# Exploring a minibinder's interface with a Legionella response regulator receiver

The target is a response regulator receiver from Legionella.

Target sequence: MAKLLSFLVIDSSLSARVIMRWHFTALDYHLDMAWNLESAQDRVSMKHYDFILMDIDLKEVYLIDEFKKSSPLNKESQVIYLASSQAKTVIKPGEKKVLVLPKPLTKNDTLKMIDYLKTVNESRK

Starting binder: MMSDEEIKEAFIKAMGDILKKVYGKEMGEKLQKKLEELIDKYNISAKKLRELLGLPGQLKEDGEDAKKEFGEENEEEKVEKELEKIFEMLKKEP

Co-folded model of the target and the binder:
Amino acid sequence: MAKLLSFLVIDSSLSARVIMRWHFTALDYHLDMAWNLESAQDRVSMKHYDFILMDIDLKEVYLIDEFKKSSPLNKESQVIYLASSQAKTVIKPGEKKVLVLPKPLTKNDTLKMIDYLKTVNESRK
Amino acid sequence: MMSDEEIKEAFIKAMGDILKKVYGKEMGEKLQKKLEELIDKYNISAKKLRELLGLPGQLKEDGEDAKKEFGEENEEEKVEKELEKIFEMLKKEP
């Protein structure tokens, strides 16, 4: 059995976070949650995450790269942005492929995302 | 072996205990009552309620973060709106 991916979501919306956790739990995955970067600091200081799901509408979104780099356990974590259905814009086209997913994700969308991310994680070192 | 009603009661009790710890007894009890009303209003299945309770230890940890998140202002109305959104979304999915 492949090693389970670990996930952190940073989103100011309680309802969004709870629904995402519901989907992850139904798929036998654990989802840690934070509502801003300050609260996320407690999480990333104690645990490594393969993926960080970041609400693109959070005012602090522009700080996510520096936030990651400052965390010894999470320097290599990959960021996935979550956007409303109207905000499907890639913000930083020049550096690296940026994954942006629409909110809210259904259970099926969450499964498809996780399956895709397993392939990404295995193909990258 | 829990019946559907026993699962509902367990969910309401577990969430109510967290809500009272986070928001105090009076507000926590109001929010617990609201949870029960929303479960009935949206006819949420016992299966979904069990899935929401899948990680009890995580719920305790989230209670400390919820205190920080909602802080000092207008929390009852804001929390009730978020609860309504949660149950509406639970209803939409199978």

All structures and effects on binding described here are computed, and none has been tested experimentally.

## Trial 1

Binder Pro56 has no steady target contact, while Phe70 rests against target Leu14. Is P56M with F70Y an upgrade or a downgrade for binding?

Prediction: An upgrade, and this variant becomes the template, the best design so far and the base for further replacements. Neither new side chain touches the target steadily. Binder Glu82 gains a hydrogen bond to target Ser13, so the benefit may be indirect.

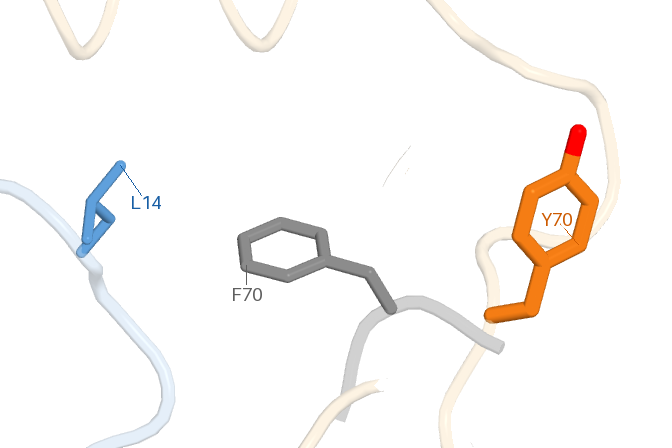
F70Y beside target Leu14, with the old side chain gray, the new one orange and target residues blue. Here and below, any dashes link polar atoms that lie close in one sampled model; the description keeps to bonds found in a majority of the models.

## Trial 2

Binder Met89, in helix 4, touches target Ile19. True or false: M89F would outperform the template.

Prediction: True, by a wide margin, and it becomes the template. The pose shifts, and Phe89 meets target Ile19, Trp22 and His23. Its broad ring probably covers this largely nonpolar patch better than flexible methionine does.

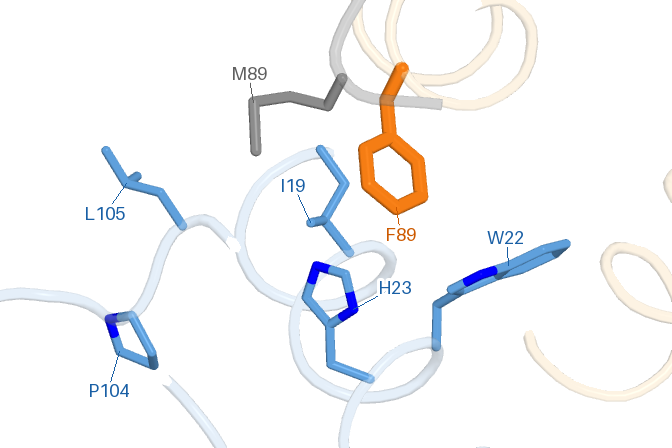
M89F with target Ile19, Trp22, His23, Pro104 and Leu105.

## Trial 3

Binder Leu52 grazes target Val18 and Trp22, Leu55 contacts target Arg21, Trp22 and Thr25, and Phe89 covers its patch. Is a colleague right that L52K, L55I and F89L together weaken binding?

Prediction: Yes, greatly, so the template stays. No reliable pose emerges. Losing the aromatic ring or placing a charge near nonpolar residues could be responsible.

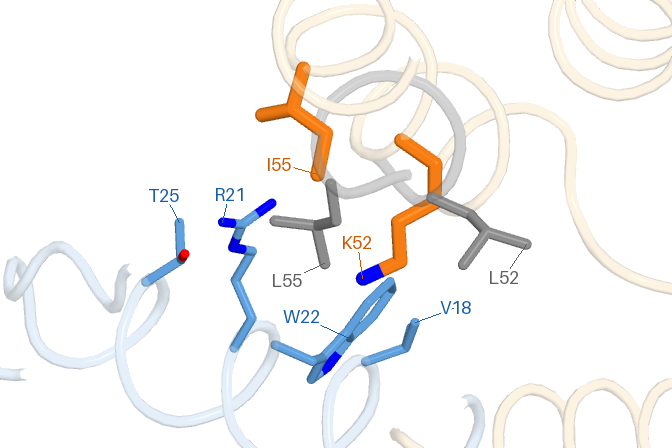
L55I and L52K, overlaid on the earlier pose, with target Val18, Arg21, Trp22 and Thr25.

## Trial 4

Binder Lys21, in helix 1, makes no lasting target contact. Frankly, is K21A bad news for binding?

Prediction: No, it is neutral news, and the template stands. Although the pose shifts and contacts change elsewhere, Ala21 also stays off the target, which probably explains the tie.

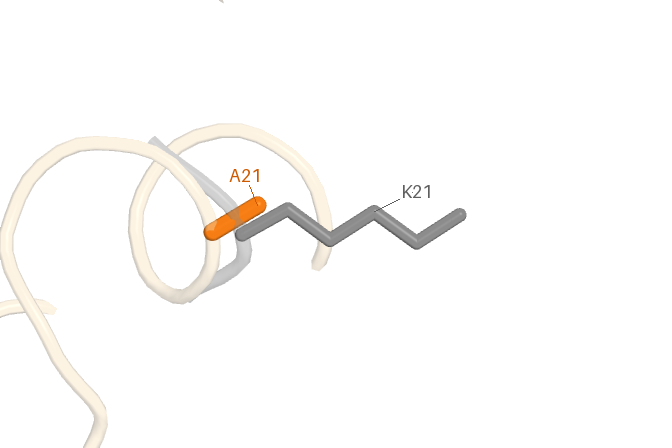
K21A, with the old binder overlaid on the new pose and no target residue close enough to draw.

## Trial 5

Binder Asp62 forms a salt bridge with target Arg43, Glu82 hydrogen-bonds to target Ser13, Leu14 and Ser15, and Lys85 touches target Ser15. Do D62K, E82Q and K85N upgrade or downgrade binding?

Prediction: A large downgrade, and they are dropped. The binder docks differently, with Lys62 at target Thr106, Gln82 at target Trp22 and Ala26, and Asn85 disengaged. Removing the acids plausibly undoes the polar contacts that orient it.

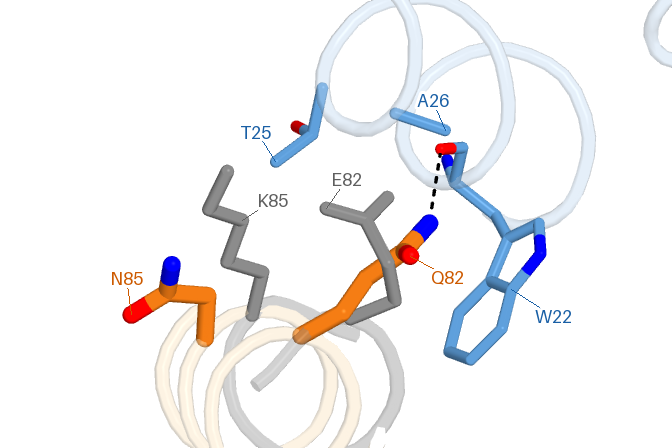
E82Q and K85N with target Trp22, Thr25 and Ala26, the old binder overlaid on the new pose.

## Trial 6

Binder Leu59 leans on target Leu14, while Glu61 and Asp65 skim target Arg43 and Trp35, respectively. True or false: L59E, E61D and D65S together would beat the template.

Prediction: False, they would tie, and the template remains. Glu59 forms salt bridges with target Arg21 and Arg43, while Asp61 and Ser65 stay peripheral. Repulsion from nearby target Asp32 and lost nonpolar packing may cancel the gain.

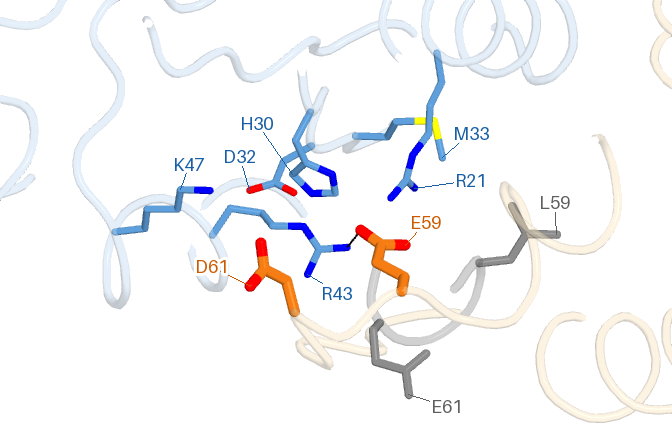
L59E and E61D near target Arg21, Asp32 and Arg43, the old binder overlaid on the new pose.

## Trial 7

Binder Lys48 touches target Trp22, Met56 touches target Val18, and Glu82 holds target Ser13 through Ser15. Would K48R, M56I and E82D impair binding, as a colleague suspects?

Prediction: Yes, severely, and they are discarded. The complex has no dependable pose. Aspartate keeps the charge but may be too short for glutamate's hydrogen bonds, though the other replacements could contribute.

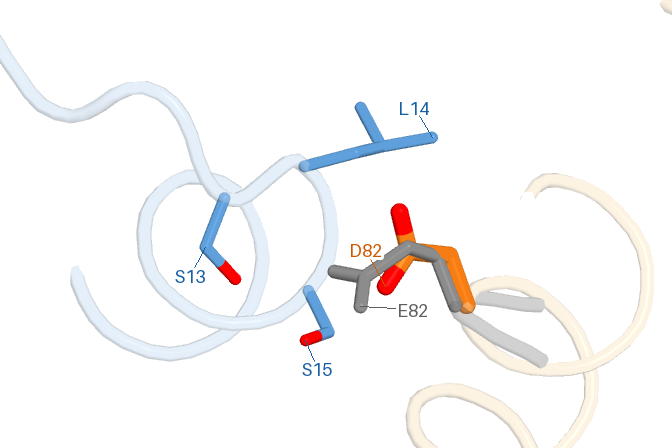
E82D with target Ser13, Leu14 and Ser15.

## Trial 8

Binder Ala14 and Gln58 lack steady target contacts, while Leu55 lies against target Arg21, Trp22 and Thr25. Do A14K, L55I and Q58E spell trouble for binding?

Prediction: No, binding improves, and this becomes the template. Ile55 extends its packing to target Val18, and Glu58 forms salt bridges with target Arg21 and Arg43 despite nearby target Asp32. Lys14 makes no steady contact. Both packing and charge pairing may help, but their contributions cannot be separated.

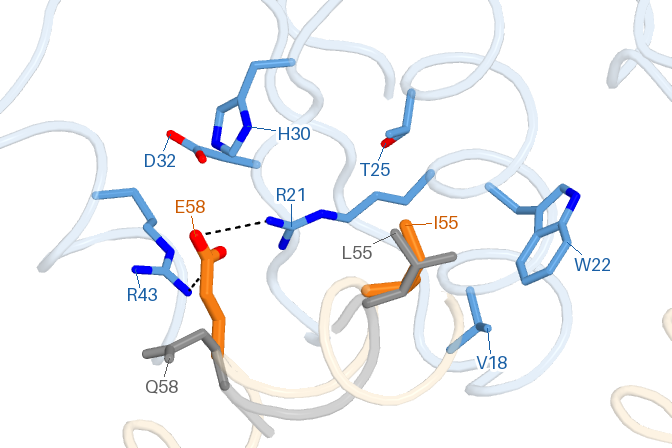
L55I and Q58E with target Val18, Arg21, Trp22, Asp32 and Arg43.

## Trial 9

Binder Leu52 brushes target Val18 and Trp22, and Glu82 hydrogen-bonds to target Ser13 through Ser15. Is L52W with E82L a step up or down for binding?

Prediction: A long step down, leaving the template unchanged. No convincing pose appears. Leucine's side chain cannot accept hydrogen bonds, and bulky tryptophan may add crowding.

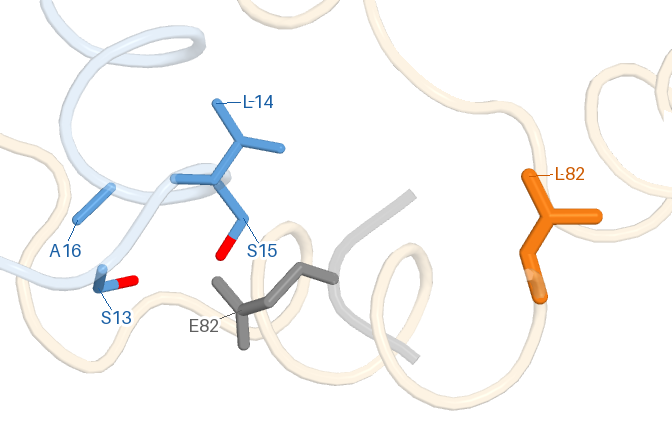
E82L, overlaid on the earlier pose, with target Ser13 through Ala16.

## Trial 10

Binder Leu90 sits against target Trp22. True or false: L90R would bind better than the template.

Prediction: False, it would fall far short, and it is set aside. The binder's placement becomes uncertain. This lone replacement suggests that a long, charged side chain fits poorly where leucine meets the tryptophan ring.

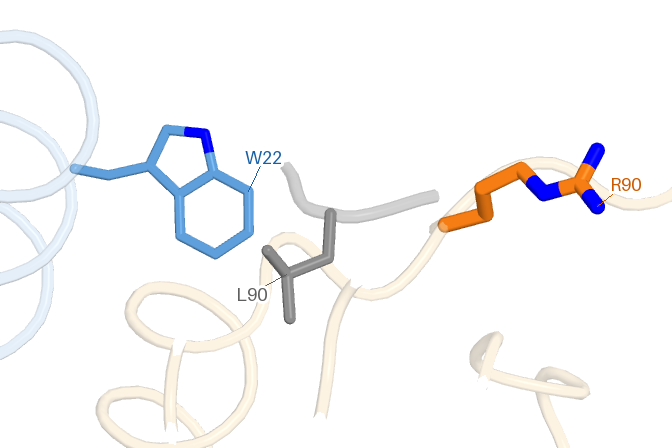
L90R, overlaid on the earlier pose, with target Trp22.

## Trial 11

Binder Ile55 and Phe89 pack around target Trp22, and Asp62 now touches target Trp35. A colleague expects weaker binding from I55D, D62Y and F89Q. Is that so?

Prediction: Yes, much weaker, and the template holds. No trustworthy pose is found. Making positions 55 and 89 polar probably spoils their packing, while the role of Tyr62 is unclear.

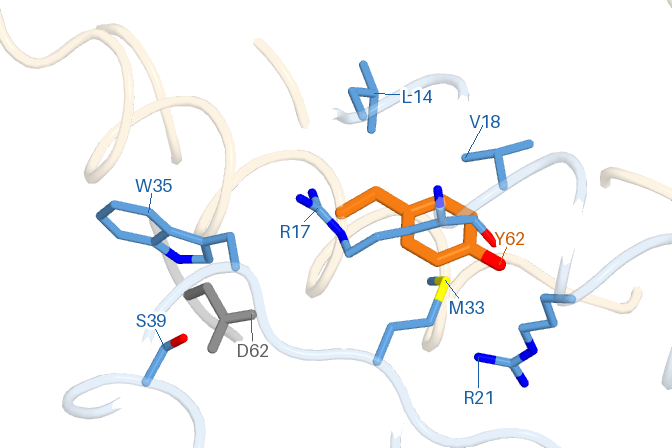
D62Y, overlaid on the earlier pose, near target Arg17, Arg21, Met33 and Trp35.

## Trial 12

Binder Leu59 contacts target Leu14. Plainly put, does L59D hurt binding?

Prediction: No, binding is comparable, and the template is kept. Asp59 has no steady contact, but the pose shifts and binder Lys67 and Lys68 pick up target contacts, perhaps compensating.

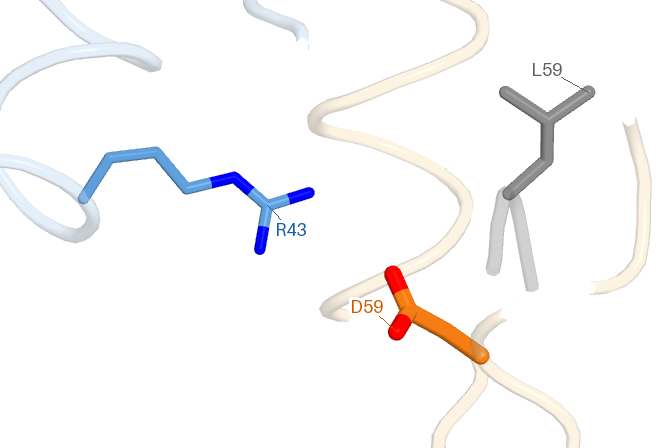
L59D with target Arg43, the old binder overlaid on the new pose.

## Trial 13

Binder Glu82 engages target Ser13 through Ser15, while Leu83 only just reaches target Leu14. Is E82K with L83V an upgrade or a downgrade?

Prediction: A steep downgrade, and neither is retained. The pose is unresolved. Lysine likely disrupts a site whose hydroxyls and backbone amides suit a negatively charged acceptor, although Val83 may also matter.

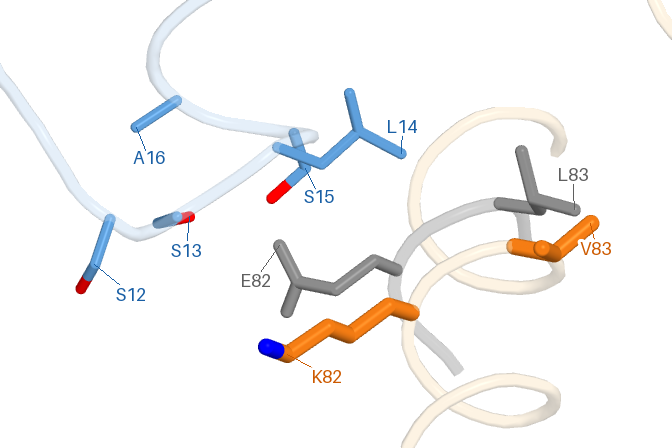
E82K and L83V, overlaid on the earlier pose, with target Ser12 through Ala16.

## Trial 14

Binder Gly54 grazes target Arg21, Ile55 meets target Val18, Arg21, Trp22 and Thr25, and Glu82 holds target Ser13 through Ser15. True or false: G54A, I55F and E82K would outperform the template.

Prediction: False, they would badly underperform, so the template stays. No clear pose results. Charge reversal at position 82 is again a suspect, possibly alongside crowding by Phe55.

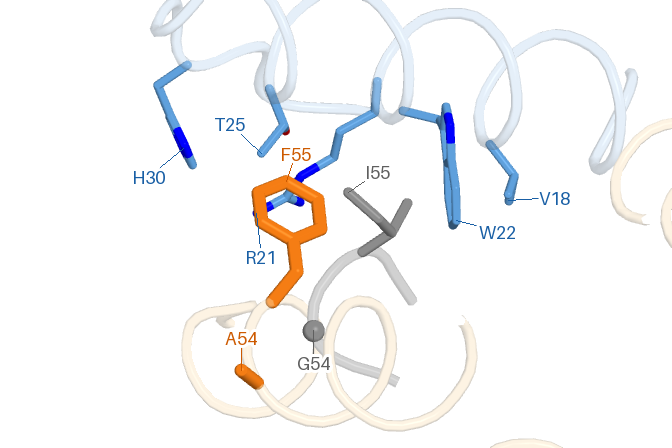
I55F and G54A, overlaid on the earlier pose, near target Val18, Arg21, Trp22 and Thr25.

## Trial 15

Binder Glu61 skims target Arg43, Lys85 touches target Ser15, and Leu90 touches target Trp22. Is a colleague justified in thinking E61P, K85Y and L90N reduce binding?

Prediction: Yes, sharply, and they are rejected. No reliable docking emerges. Asparagine may sacrifice nonpolar packing, and proline may distort helix 3.

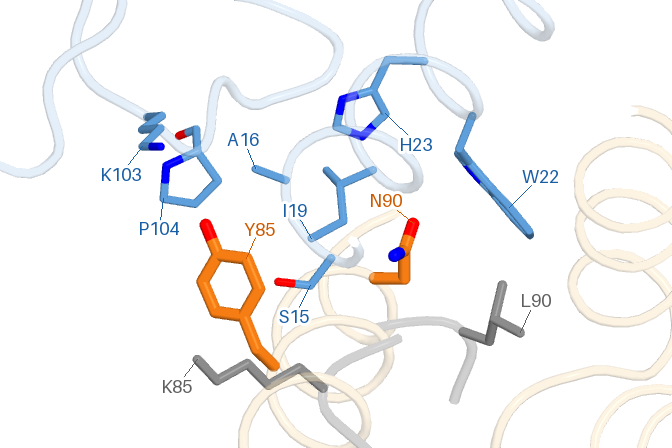
K85Y and L90N near target Ser15, Ile19, Trp22 and His23.

## Trial 16

Binder Glu51 rests on target Trp22, and Leu59 on target Leu14. Is E51N with L59F bad news for binding?

Prediction: No, it makes little difference, and the template stands. Asn51 still touches target Trp22, and Phe59 meets target Met33, suggesting that both positions are accommodating.

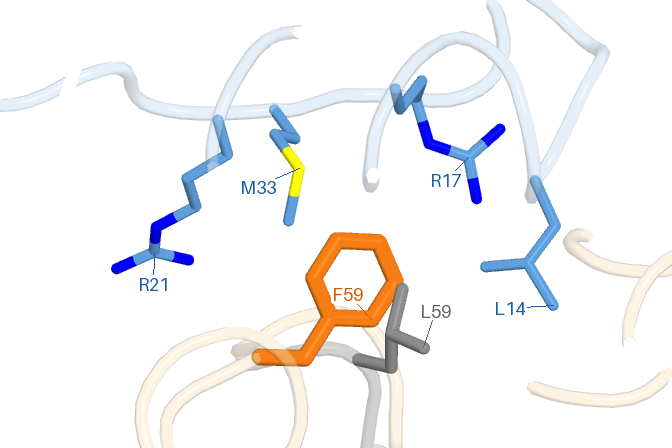
L59F with target Leu14, Arg17, Arg21 and Met33.

## What does this target want from a binder?

The best design carries A14K, L55I, P56M, Q58E, F70Y and M89F. It has a confidently modelled interface and is predicted to bind far better than the starting binder.

Final binder: MMSDEEIKEAFIKKMGDILKKVYGKEMGEKLQKKLEELIDKYNISAKKLRELLGIMGELKEDGEDAKKEYGEENEEEKVEKELEKIFEFLKKEP

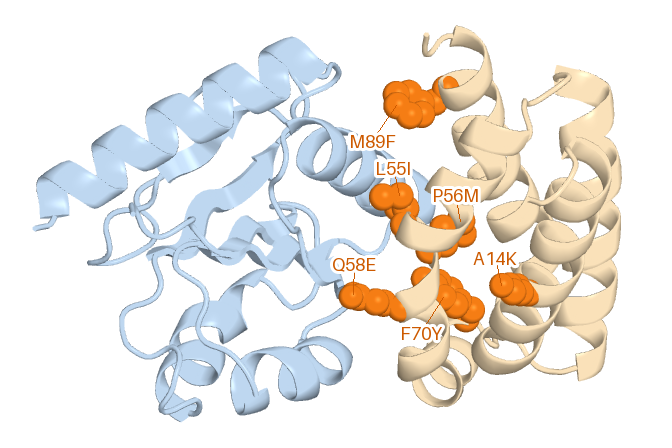
The final complex, with the target pale blue, the binder pale orange and side chains that differ from the start as orange spheres.

The predictions favor nonpolar side chains from binder helices 3 and 4 against the target helix bearing Val18, Ile19 and Trp22. The clearest evidence, from single replacements, supports aromatic phenylalanine at binder position 89 and leucine over arginine at 90. Isoleucine suits position 55, though it is never tested alone.

They also favor binder Glu82, whose reach and charge suit the hydroxyls and backbone of target Ser13 through Ser15. Every variant that replaces it fares far worse, although each carries other changes. Binder Glu58 appears useful opposite target Arg21 and Arg43, but similar salt bridges from position 59 bring no net gain in the variant that forms them.

Binder positions 21, 51 and 59 tolerate the replacements tried. The predictions argue against shortening, neutralizing or reversing the charge of Glu82, and against polar or charged side chains at binder positions 55, 89 and 90.